The residue to watch at this site is a phenylalanine on one of the target's loops, flanked by an aspartate and an isoleucine. The target is a plastocyanin/azurin family copper-binding protein from Hyphomicrobium, and the binder is a 122-residue nanobody. All structures and binding effects here are computed, and none has been tested at the bench.

Target sequence: MPKIKLSVVLVGLLQFALTAPTSAGEIARVTINQLAFSPSDIEAKVGDTVEWINGDFIDHTATAKTGEWDVTIVAGHSAQLRLTRAGSFSYFCRVHPNMTGTINVVAN

Starting nanobody: QVQLQESGGGSVQAGGSLKLSCAASGRLSSTYDMGWFRQAPGQDREFVATIYWSGNTYYADSVKGRFTISRDNAKNTGYLQMNSLKPEDTAVYYCAAAQVLSGSTVRFLHYWGQGTQVTVSS

Backbone model:
Amino acid sequence: MPKIKLSVVLVGLLQFALTAPTSAGEIARVTINQLAFSPSDIEAKVGDTVEWINGDFIDHTATAKTGEWDVTIVAGHSAQLRLTRAGSFSYFCRVHPNMTGTINVVAN
Amino acid sequence: QVQLQESGGGSVQAGGSLKLSCAASGRLSSTYDMGWFRQAPGQDREFVATIYWSGNTYYADSVKGRFTISRDNAKNTGYLQMNSLKPEDTAVYYCAAAQVLSGSTVRFLHYWGQGTQVTVSS
């Protein structure tokens, strides 16, 4: 049996088939309207993206309480954060500290 | 569709006051927020103030302490009281409204008035 079939197929084709899909993460959408994140609590997986869509007339942030991330969402625009680590992350708007949410990120 | 009609613009001397009104009409099917923007000649439109349905307010730094936004939700009318006016406040003032429609897809609906001229002479 040719050694090429074992080496080339496993390295080339299995890596094509097995390593090419970094799992396309899902997009979890959170809207910002009337000084609130909706939904305020979401569940996601490592590799997912959170998209905040700001429907207010002023800028907001989504700022993790523990400092892992701080995302500015310009008025009338959206912003994204790729989730790279499992955990439960409470966050808030720096301008409006009572504007809060939670992202629960589970491992794959 | 929502329509916004501004009124109360005009000319005043520096230090004077004006009160703008914005009457909202049409299909206001949920809670909505109101805002005021302005555009001076040769400049981009800039944020002035917003009032949420809840009554919370926010102001641009350039008008804070001089301008007051308010609303009467029963009349679907917003107001901008402008005191201690300066020549730099000269602009066309636009009323805006924002509401969200929830469903399988969230949609933000932003509406704009045609504007009212405010002119402040030195």

Numbering is sequential along each chain, with no antibody scheme. That phenylalanine is target F57, and the starting binder surrounds it with framework F37 and F47, CDR2 T50, and CDR3 A96, A98 and H110. Binder Y52 and Y58 cover nearby target loop residues, while binder V100, V106 and F108 lie against the target's strands. Each candidate is built on the running best and compared with it, beginning with this starting design.

## Candidate 1: Y52N/A96Y

Under Y52N/A96Y, predicted affinity for the target goes down. Binder Y52 normally rests against target Q34, L35 and D56 and hydrogen-bonds to that aspartate, while binder A96 touches target F57. The variant has no reliable pose, so I can only infer that asparagine covers too little surface, that tyrosine crowds F57, or both. The starting design stays.

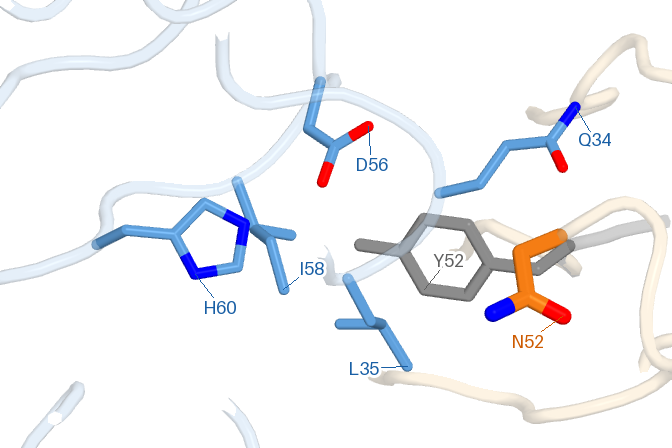
Y52N overlaid on the earlier pose, with the old side chain gray, the new one orange, and target Q34, L35, D56, I58 and H60 blue. Only one of the repeated predictions is pictured each time, with dashes for its possible hydrogen bonds; some don't hold up in repeat predictions, and the text doesn't count them.

## Candidate 2: G35N/A97V

In this model, G35N/A97V appears to leave the binder worse at binding the target. Binder G35 in CDR1 and A97 in CDR3 only graze target F57 beforehand. Both swaps add bulk where there may be little room, although the resulting complex is too uncertain to show a clash. Neither is kept.

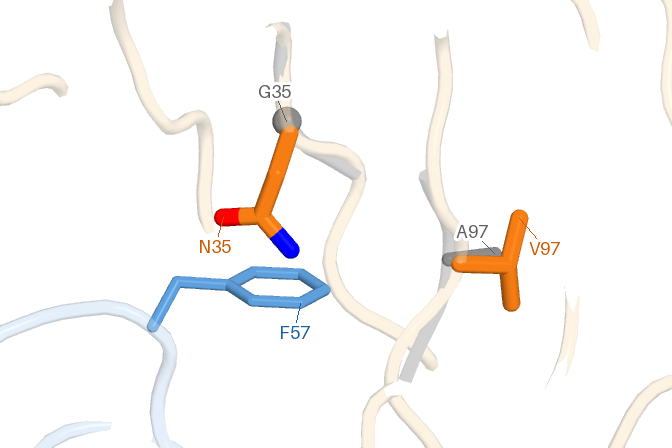
G35N/A97V overlaid on the earlier pose, beside target F57.

## Candidate 3: Y32L/Y58W

Predicted affinity for the Y32L/Y58W variant drops, so it is set aside. Binder Y32 has no lasting target contact, whereas Y58 lies against target I58 and H96. The larger indole may fit that patch poorly, or leucine may alter the shape of CDR1. Without a dependable pose, I can't separate these possibilities.

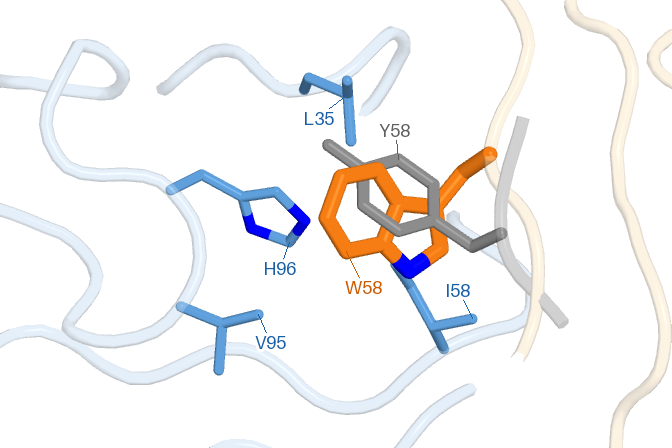
Y58W with target L35, I58, V95 and H96.

## Candidate 4: Y52R/V100H

My guess from the modeling is that Y52R/V100H weakens binding. Arginine near target D56 sounds attractive, but it replaces a ring that supplies both packing and a hydrogen bond. Histidine, meanwhile, changes the side chain resting on target N33. No trustworthy pose emerges to support a new salt bridge, and the starting design stays.

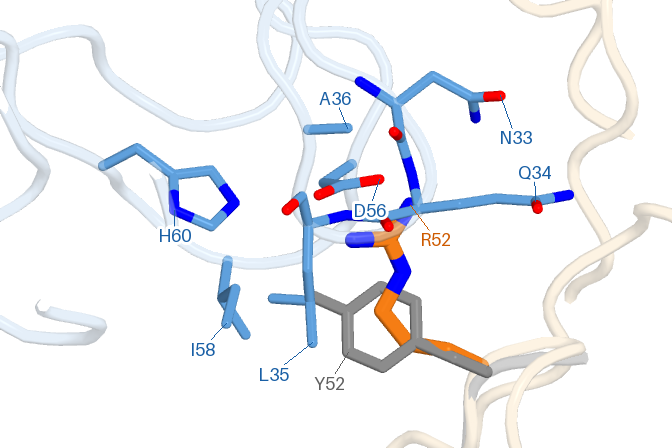
Y52R overlaid on the earlier pose, near target Q34, L35 and D56.

## Candidate 5: W53R/A98Y

Under W53R/A98Y, computed affinity falls, and the pair is dropped. Binder W53 only brushes target Q34, but A98 sits directly against target F57. I suspect a tyrosine there takes up space the target's ring needs. The variant's placement is uncertain, however, and the new charge in CDR2 could also matter.

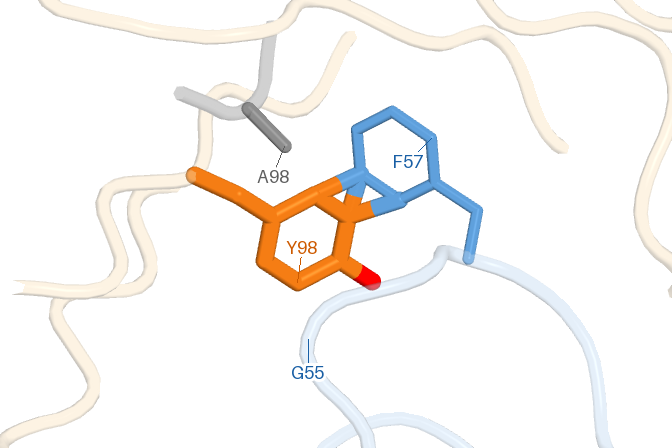
A98Y with target G55 and F57.

## Candidate 6: Y52H/N56D

In this model, Y52H/N56D appears to make a weaker binder, so neither swap stays. Histidine is too short to reproduce the reach of tyrosine's hydroxyl toward target D56. The other swap puts an acid at a binder position that skims target L35, perhaps uncomfortably near that same target aspartate. Both ideas remain guesses, since the bound arrangement is unresolved.

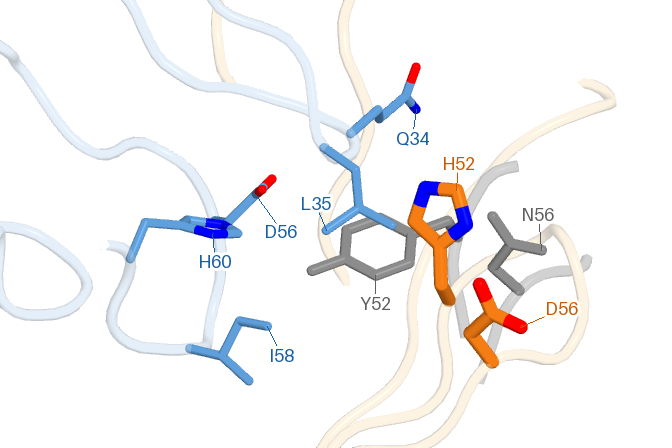
Y52H/N56D with target Q34, L35, D56, I58 and H60.

## Candidate 7: T31D/F108Y

Predicted affinity for T31D/F108Y goes down, leaving the starting design in place. Binder T31 has only a glancing contact with target Q34, while binder F108 spreads over target T31, N33, I53 and G55. Burying an extra hydroxyl on that patch could be costly, but there is no convincing pose to distinguish this from an effect of the added acid.

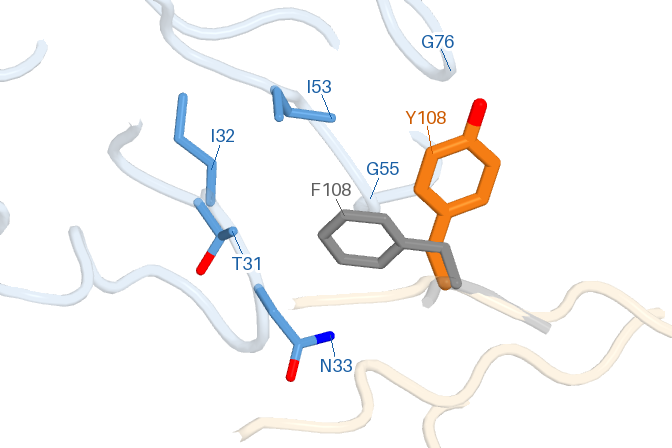
F108Y overlaid on the earlier pose, near target T31, N33, I53 and G55.

## Candidate 8: D33N/H110F

My reading of the prediction is that D33N/H110F strengthens binding by a large margin. Binder D33 sits close to target D56, acid beside acid. Asparagine removes the charge at almost the same size and hydrogen-bonds to the target's own N33. In CDR3, F110 gives up histidine's hydrogen bond to the target G55 backbone, but lies across target G55, F57 and G76.

Relief of repulsion and broader nonpolar packing are both plausible causes, and their shares are unknown. This becomes the running best.

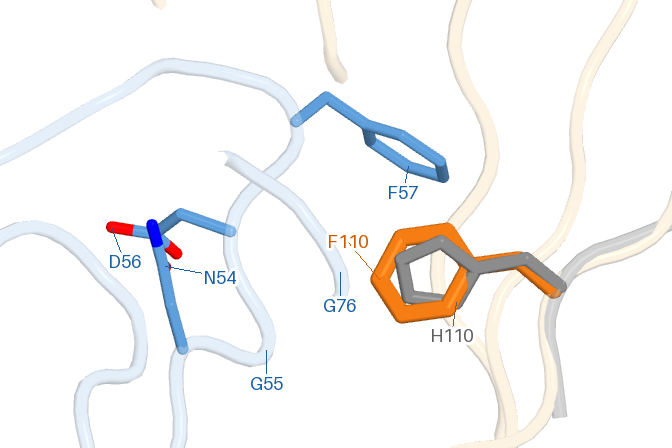
H110F with target G55, F57 and G76, the old binder overlaid on the new pose.

## Candidate 9: N33F/G35V

Under N33F/G35V, expected affinity drops sharply, and the running best is unchanged. Phenylalanine cannot make the side-chain hydrogen bond to target N33, and valine adds a branched group right by target F57. The model no longer places the binder with confidence, which would fit overcrowding along CDR1.

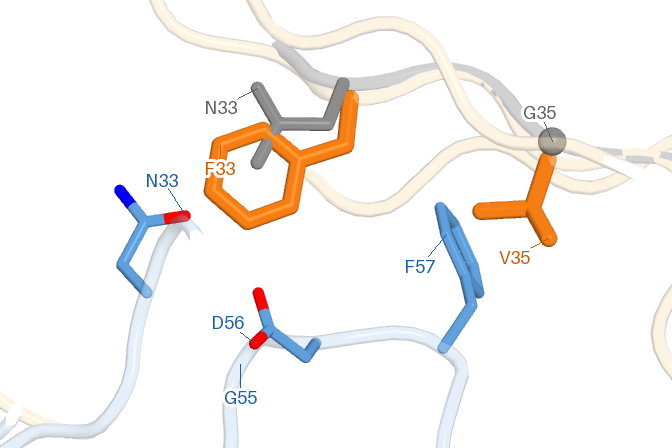
N33F/G35V overlaid on the earlier pose, with target N33, G55, D56 and F57.

## Candidate 10: N33P/Y52V

In this model, N33P/Y52V appears to leave the binder far worse at binding, so it is discarded. The swaps remove the groups that hydrogen-bond to target N33 and D56, along with the ring lying against target Q34. Proline may also distort the binder's backbone, though no clear pose is available to check.

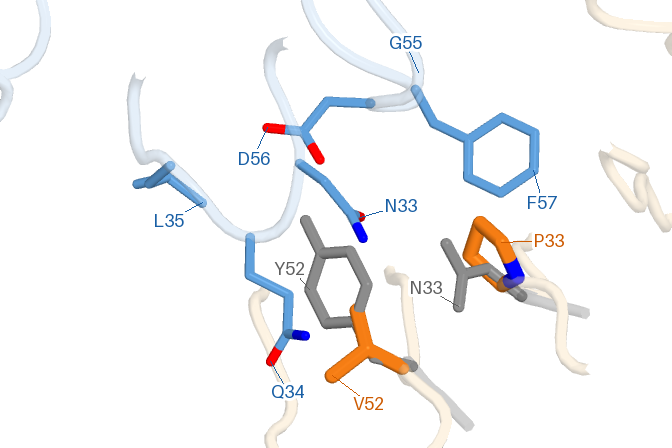
N33P/Y52V overlaid on the earlier pose, near target N33, Q34 and D56.

## Candidate 11: F108Y/F110H

Predicted affinity for the F108Y/F110H variant is lower. Binder Y108 retains contact with target I53 and G55 and adds target T31. H110 still touches target F57 and G76, but loses the packing on G55 without recovering its original backbone hydrogen bond. My inference is that this surface prefers nonpolar rings at one or both positions. Both phenylalanines stay.

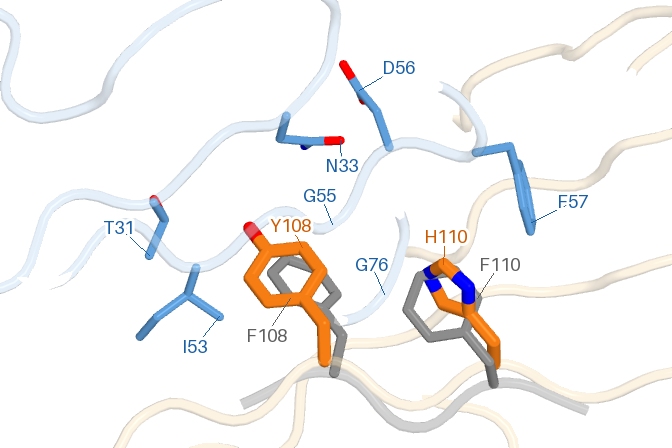
F108Y/F110H with target T31, I53, G55, F57 and G76.

## Candidate 12: G35P/Y52L

Going by the model, I expect G35P/Y52L to weaken binding severely. Leucine is hydrophobic but cannot replace tyrosine's hydrogen bond to target D56, and proline constrains the binder's backbone next to target F57. Either could explain why the variant finds no credible pose. Neither is carried forward.

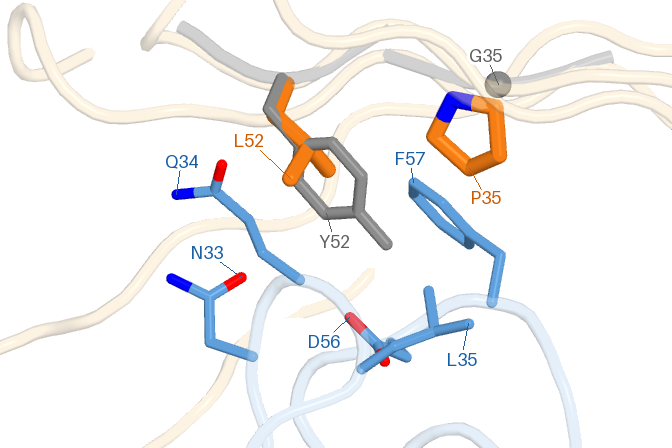
G35P/Y52L overlaid on the earlier pose, near target Q34, D56 and F57.

## Candidate 13: N33Q/Y58F

Under N33Q/Y58F, modeled affinity falls steeply, and the pair is rejected. The longer binder Q33 loses the hydrogen bond to target N33, instead meeting target D56 and F57 and bonding to the F57 backbone. Binder F58 still covers target L35, I58 and H96, but lacks the hydroxyl that bonds to H96. Both swaps look conservative, which suggests that the exact placement of polar groups matters here.

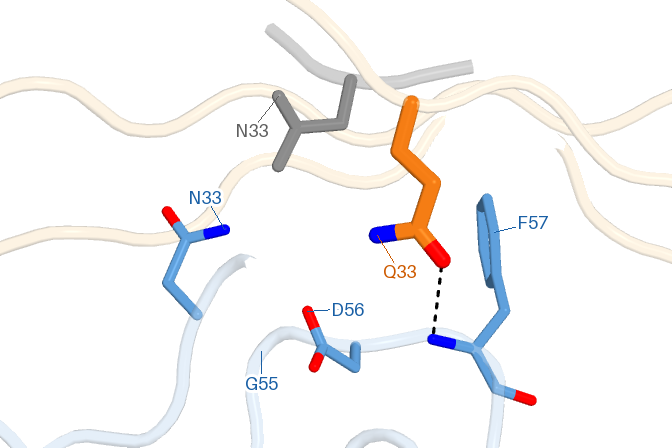
N33Q with target N33, G55, D56 and F57.

## Candidate 14: V106P/L109E

In this model, V106P/L109E appears to leave the binder better at binding the target. P106 touches target T31 just as valine does, and binder position 109 has no steady contact before or after, so the contacts don't explain the gain. Proline may hold CDR3 in a useful shape, or glutamate may suit a position facing solvent. Both swaps join the running best.

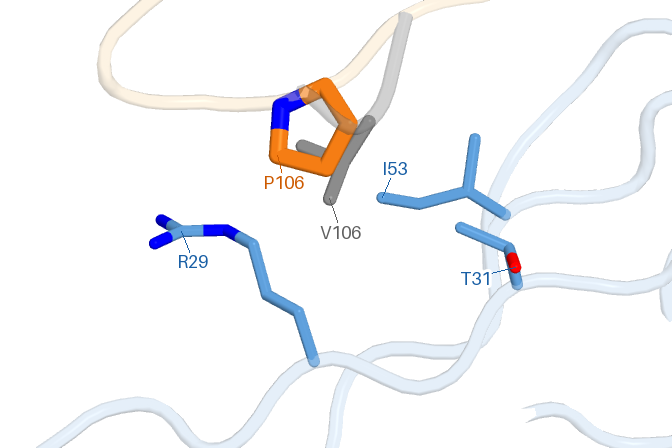
V106P with target R29, T31 and I53.

## Candidate 15: S30E/F110Y

Predicted affinity for S30E/F110Y goes down. Binder Y110 keeps the packing on target G55, F57 and G76 and adds hydrogen bonds to the backbone of target N54 and G55. Binder position 30 makes no stable contact either way. The contacts alone don't account for the loss, but the bonds may not repay stripping water from the hydroxyl, or the added negative charge may hurt. The pair is dropped.

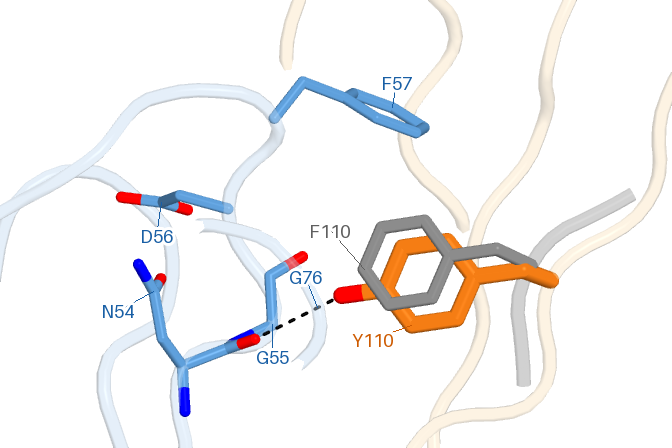
F110Y with target N54, G55, D56, F57 and G76.

## Candidate 16: Y58N/A98S

My guess from the prediction is that Y58N/A98S leaves binding about unchanged. Binder N58 holds on to target I58 but loses L35 and H96, while S98 stays against target F57 and gains a hydrogen bond to the target G55 backbone. Target Q34 also trades hydrogen-bond partners, from binder S54 to binder N33.

Gains and losses may cancel, and the bond to target H96 seems dispensable in this setting. The running best keeps Y58 and A98.

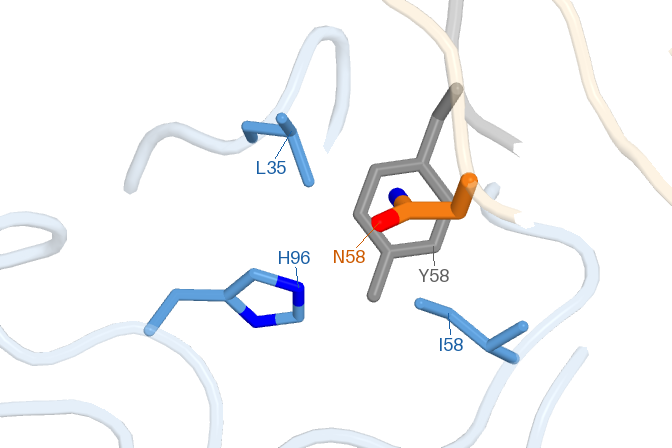
Y58N with target L35, I58 and H96.

## Candidate 17: N56S/V100Y

Under N56S/V100Y, predicted affinity goes up. Binder S56 hydrogen-bonds to target Q34, which the asparagine only brushes. Y100 lightly touches target T31, whereas valine by now has no steady contact, and binder P106 takes over from T105 against target R29. The new hydrogen bond is the simplest explanation, but a shift in CDR3 could contribute too. Both swaps enter the running best.

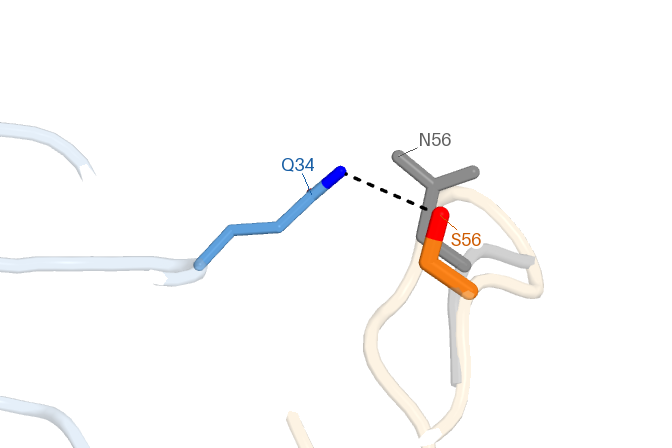
N56S with target Q34.

## Candidate 18: G35Y/F108Q

In this model, G35Y/F108Q appears to make a much poorer binder. Tyrosine puts a large ring next to target F57 where glycine has no side chain, and glutamine removes the aromatic face covering target T31, I53 and G55. Crowding and lost packing are both reasonable suspects, though the variant cannot be placed reliably. Neither swap is kept.

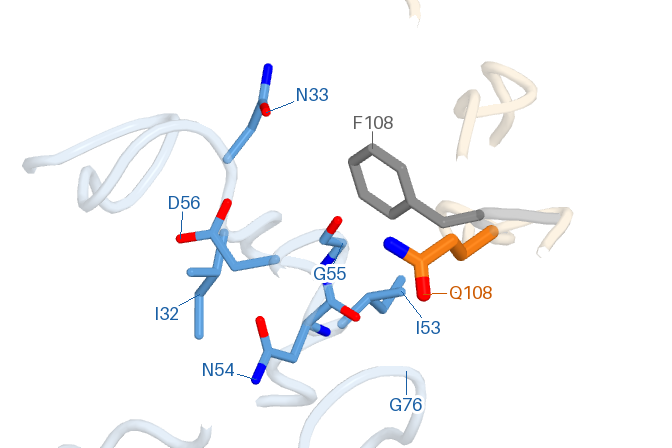
F108Q overlaid on the earlier pose, near target N33, I53 and G55.

## Candidate 19: S54D/P106V

Predicted affinity for the S54D/P106V variant declines, so the running best stands. Binder D54 preserves serine's hydrogen bond to target Q34 but adds a charge. V106 loses proline's contact with target R29 and only skims target T31 and I53. Elsewhere, binder F110 picks up target D56 while Y52 loses target L35. This fits a useful role for proline, although the aspartate could equally be responsible.

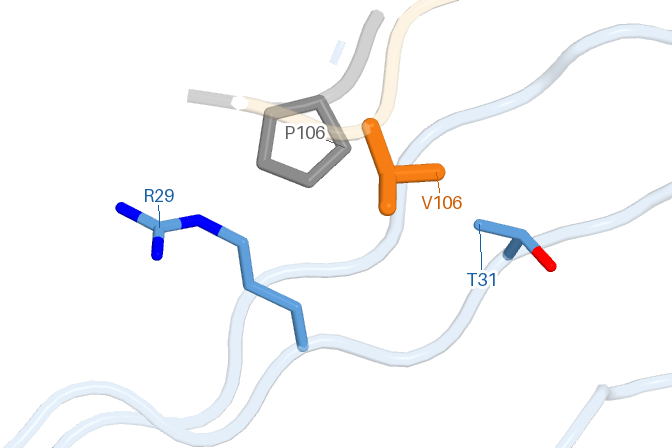
P106V with target R29 and T31.

## What this target wants

The best design overall is candidate 17, which carries D33N/N56S/V100Y/V106P/L109E/H110F and is predicted to bind far better than the start.

Final nanobody: QVQLQESGGGSVQAGGSLKLSCAASGRLSSTYNMGWFRQAPGQDREFVATIYWSGSTYYADSVKGRFTISRDNAKNTGYLQMNSLKPEDTAVYYCAAAQYLSGSTPRFEFYWGQGTQVTVSS

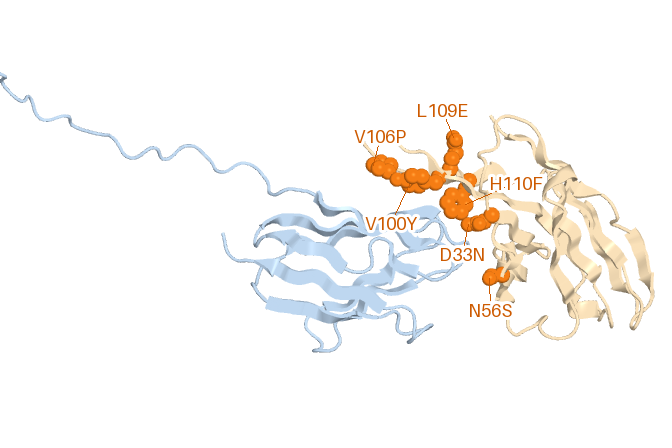
The whole final complex, with the target pale blue, the binder pale orange, and side chains that differ from the start as orange spheres.

The predictions favor a nonpolar pocket around target F57, with aromatic walls from binder F37, F47 and F110 and small residues at binder 35, 96 and 98. Beside it, they favor F108 over target T31, I53 and G55, and P106 against target R29.

Around that core, they favor neutral hydrogen-bonding side chains of suitable length: binder N33 for target N33, Y52 for target D56, and S54 and S56 for target Q34. Binder Y58 covers target L35, I58 and H96, though asparagine does about as well there when accompanied by A98S.

Since every swap comes with a partner, the cautions about single positions are inferences. The predictions argue against an acid near target D56, bulk at binder 35, 96 or 98, and replacing Y52. They also favor plain phenylalanine over more polar side chains at binder 108 and 110, even when the alternative offers extra hydrogen bonds.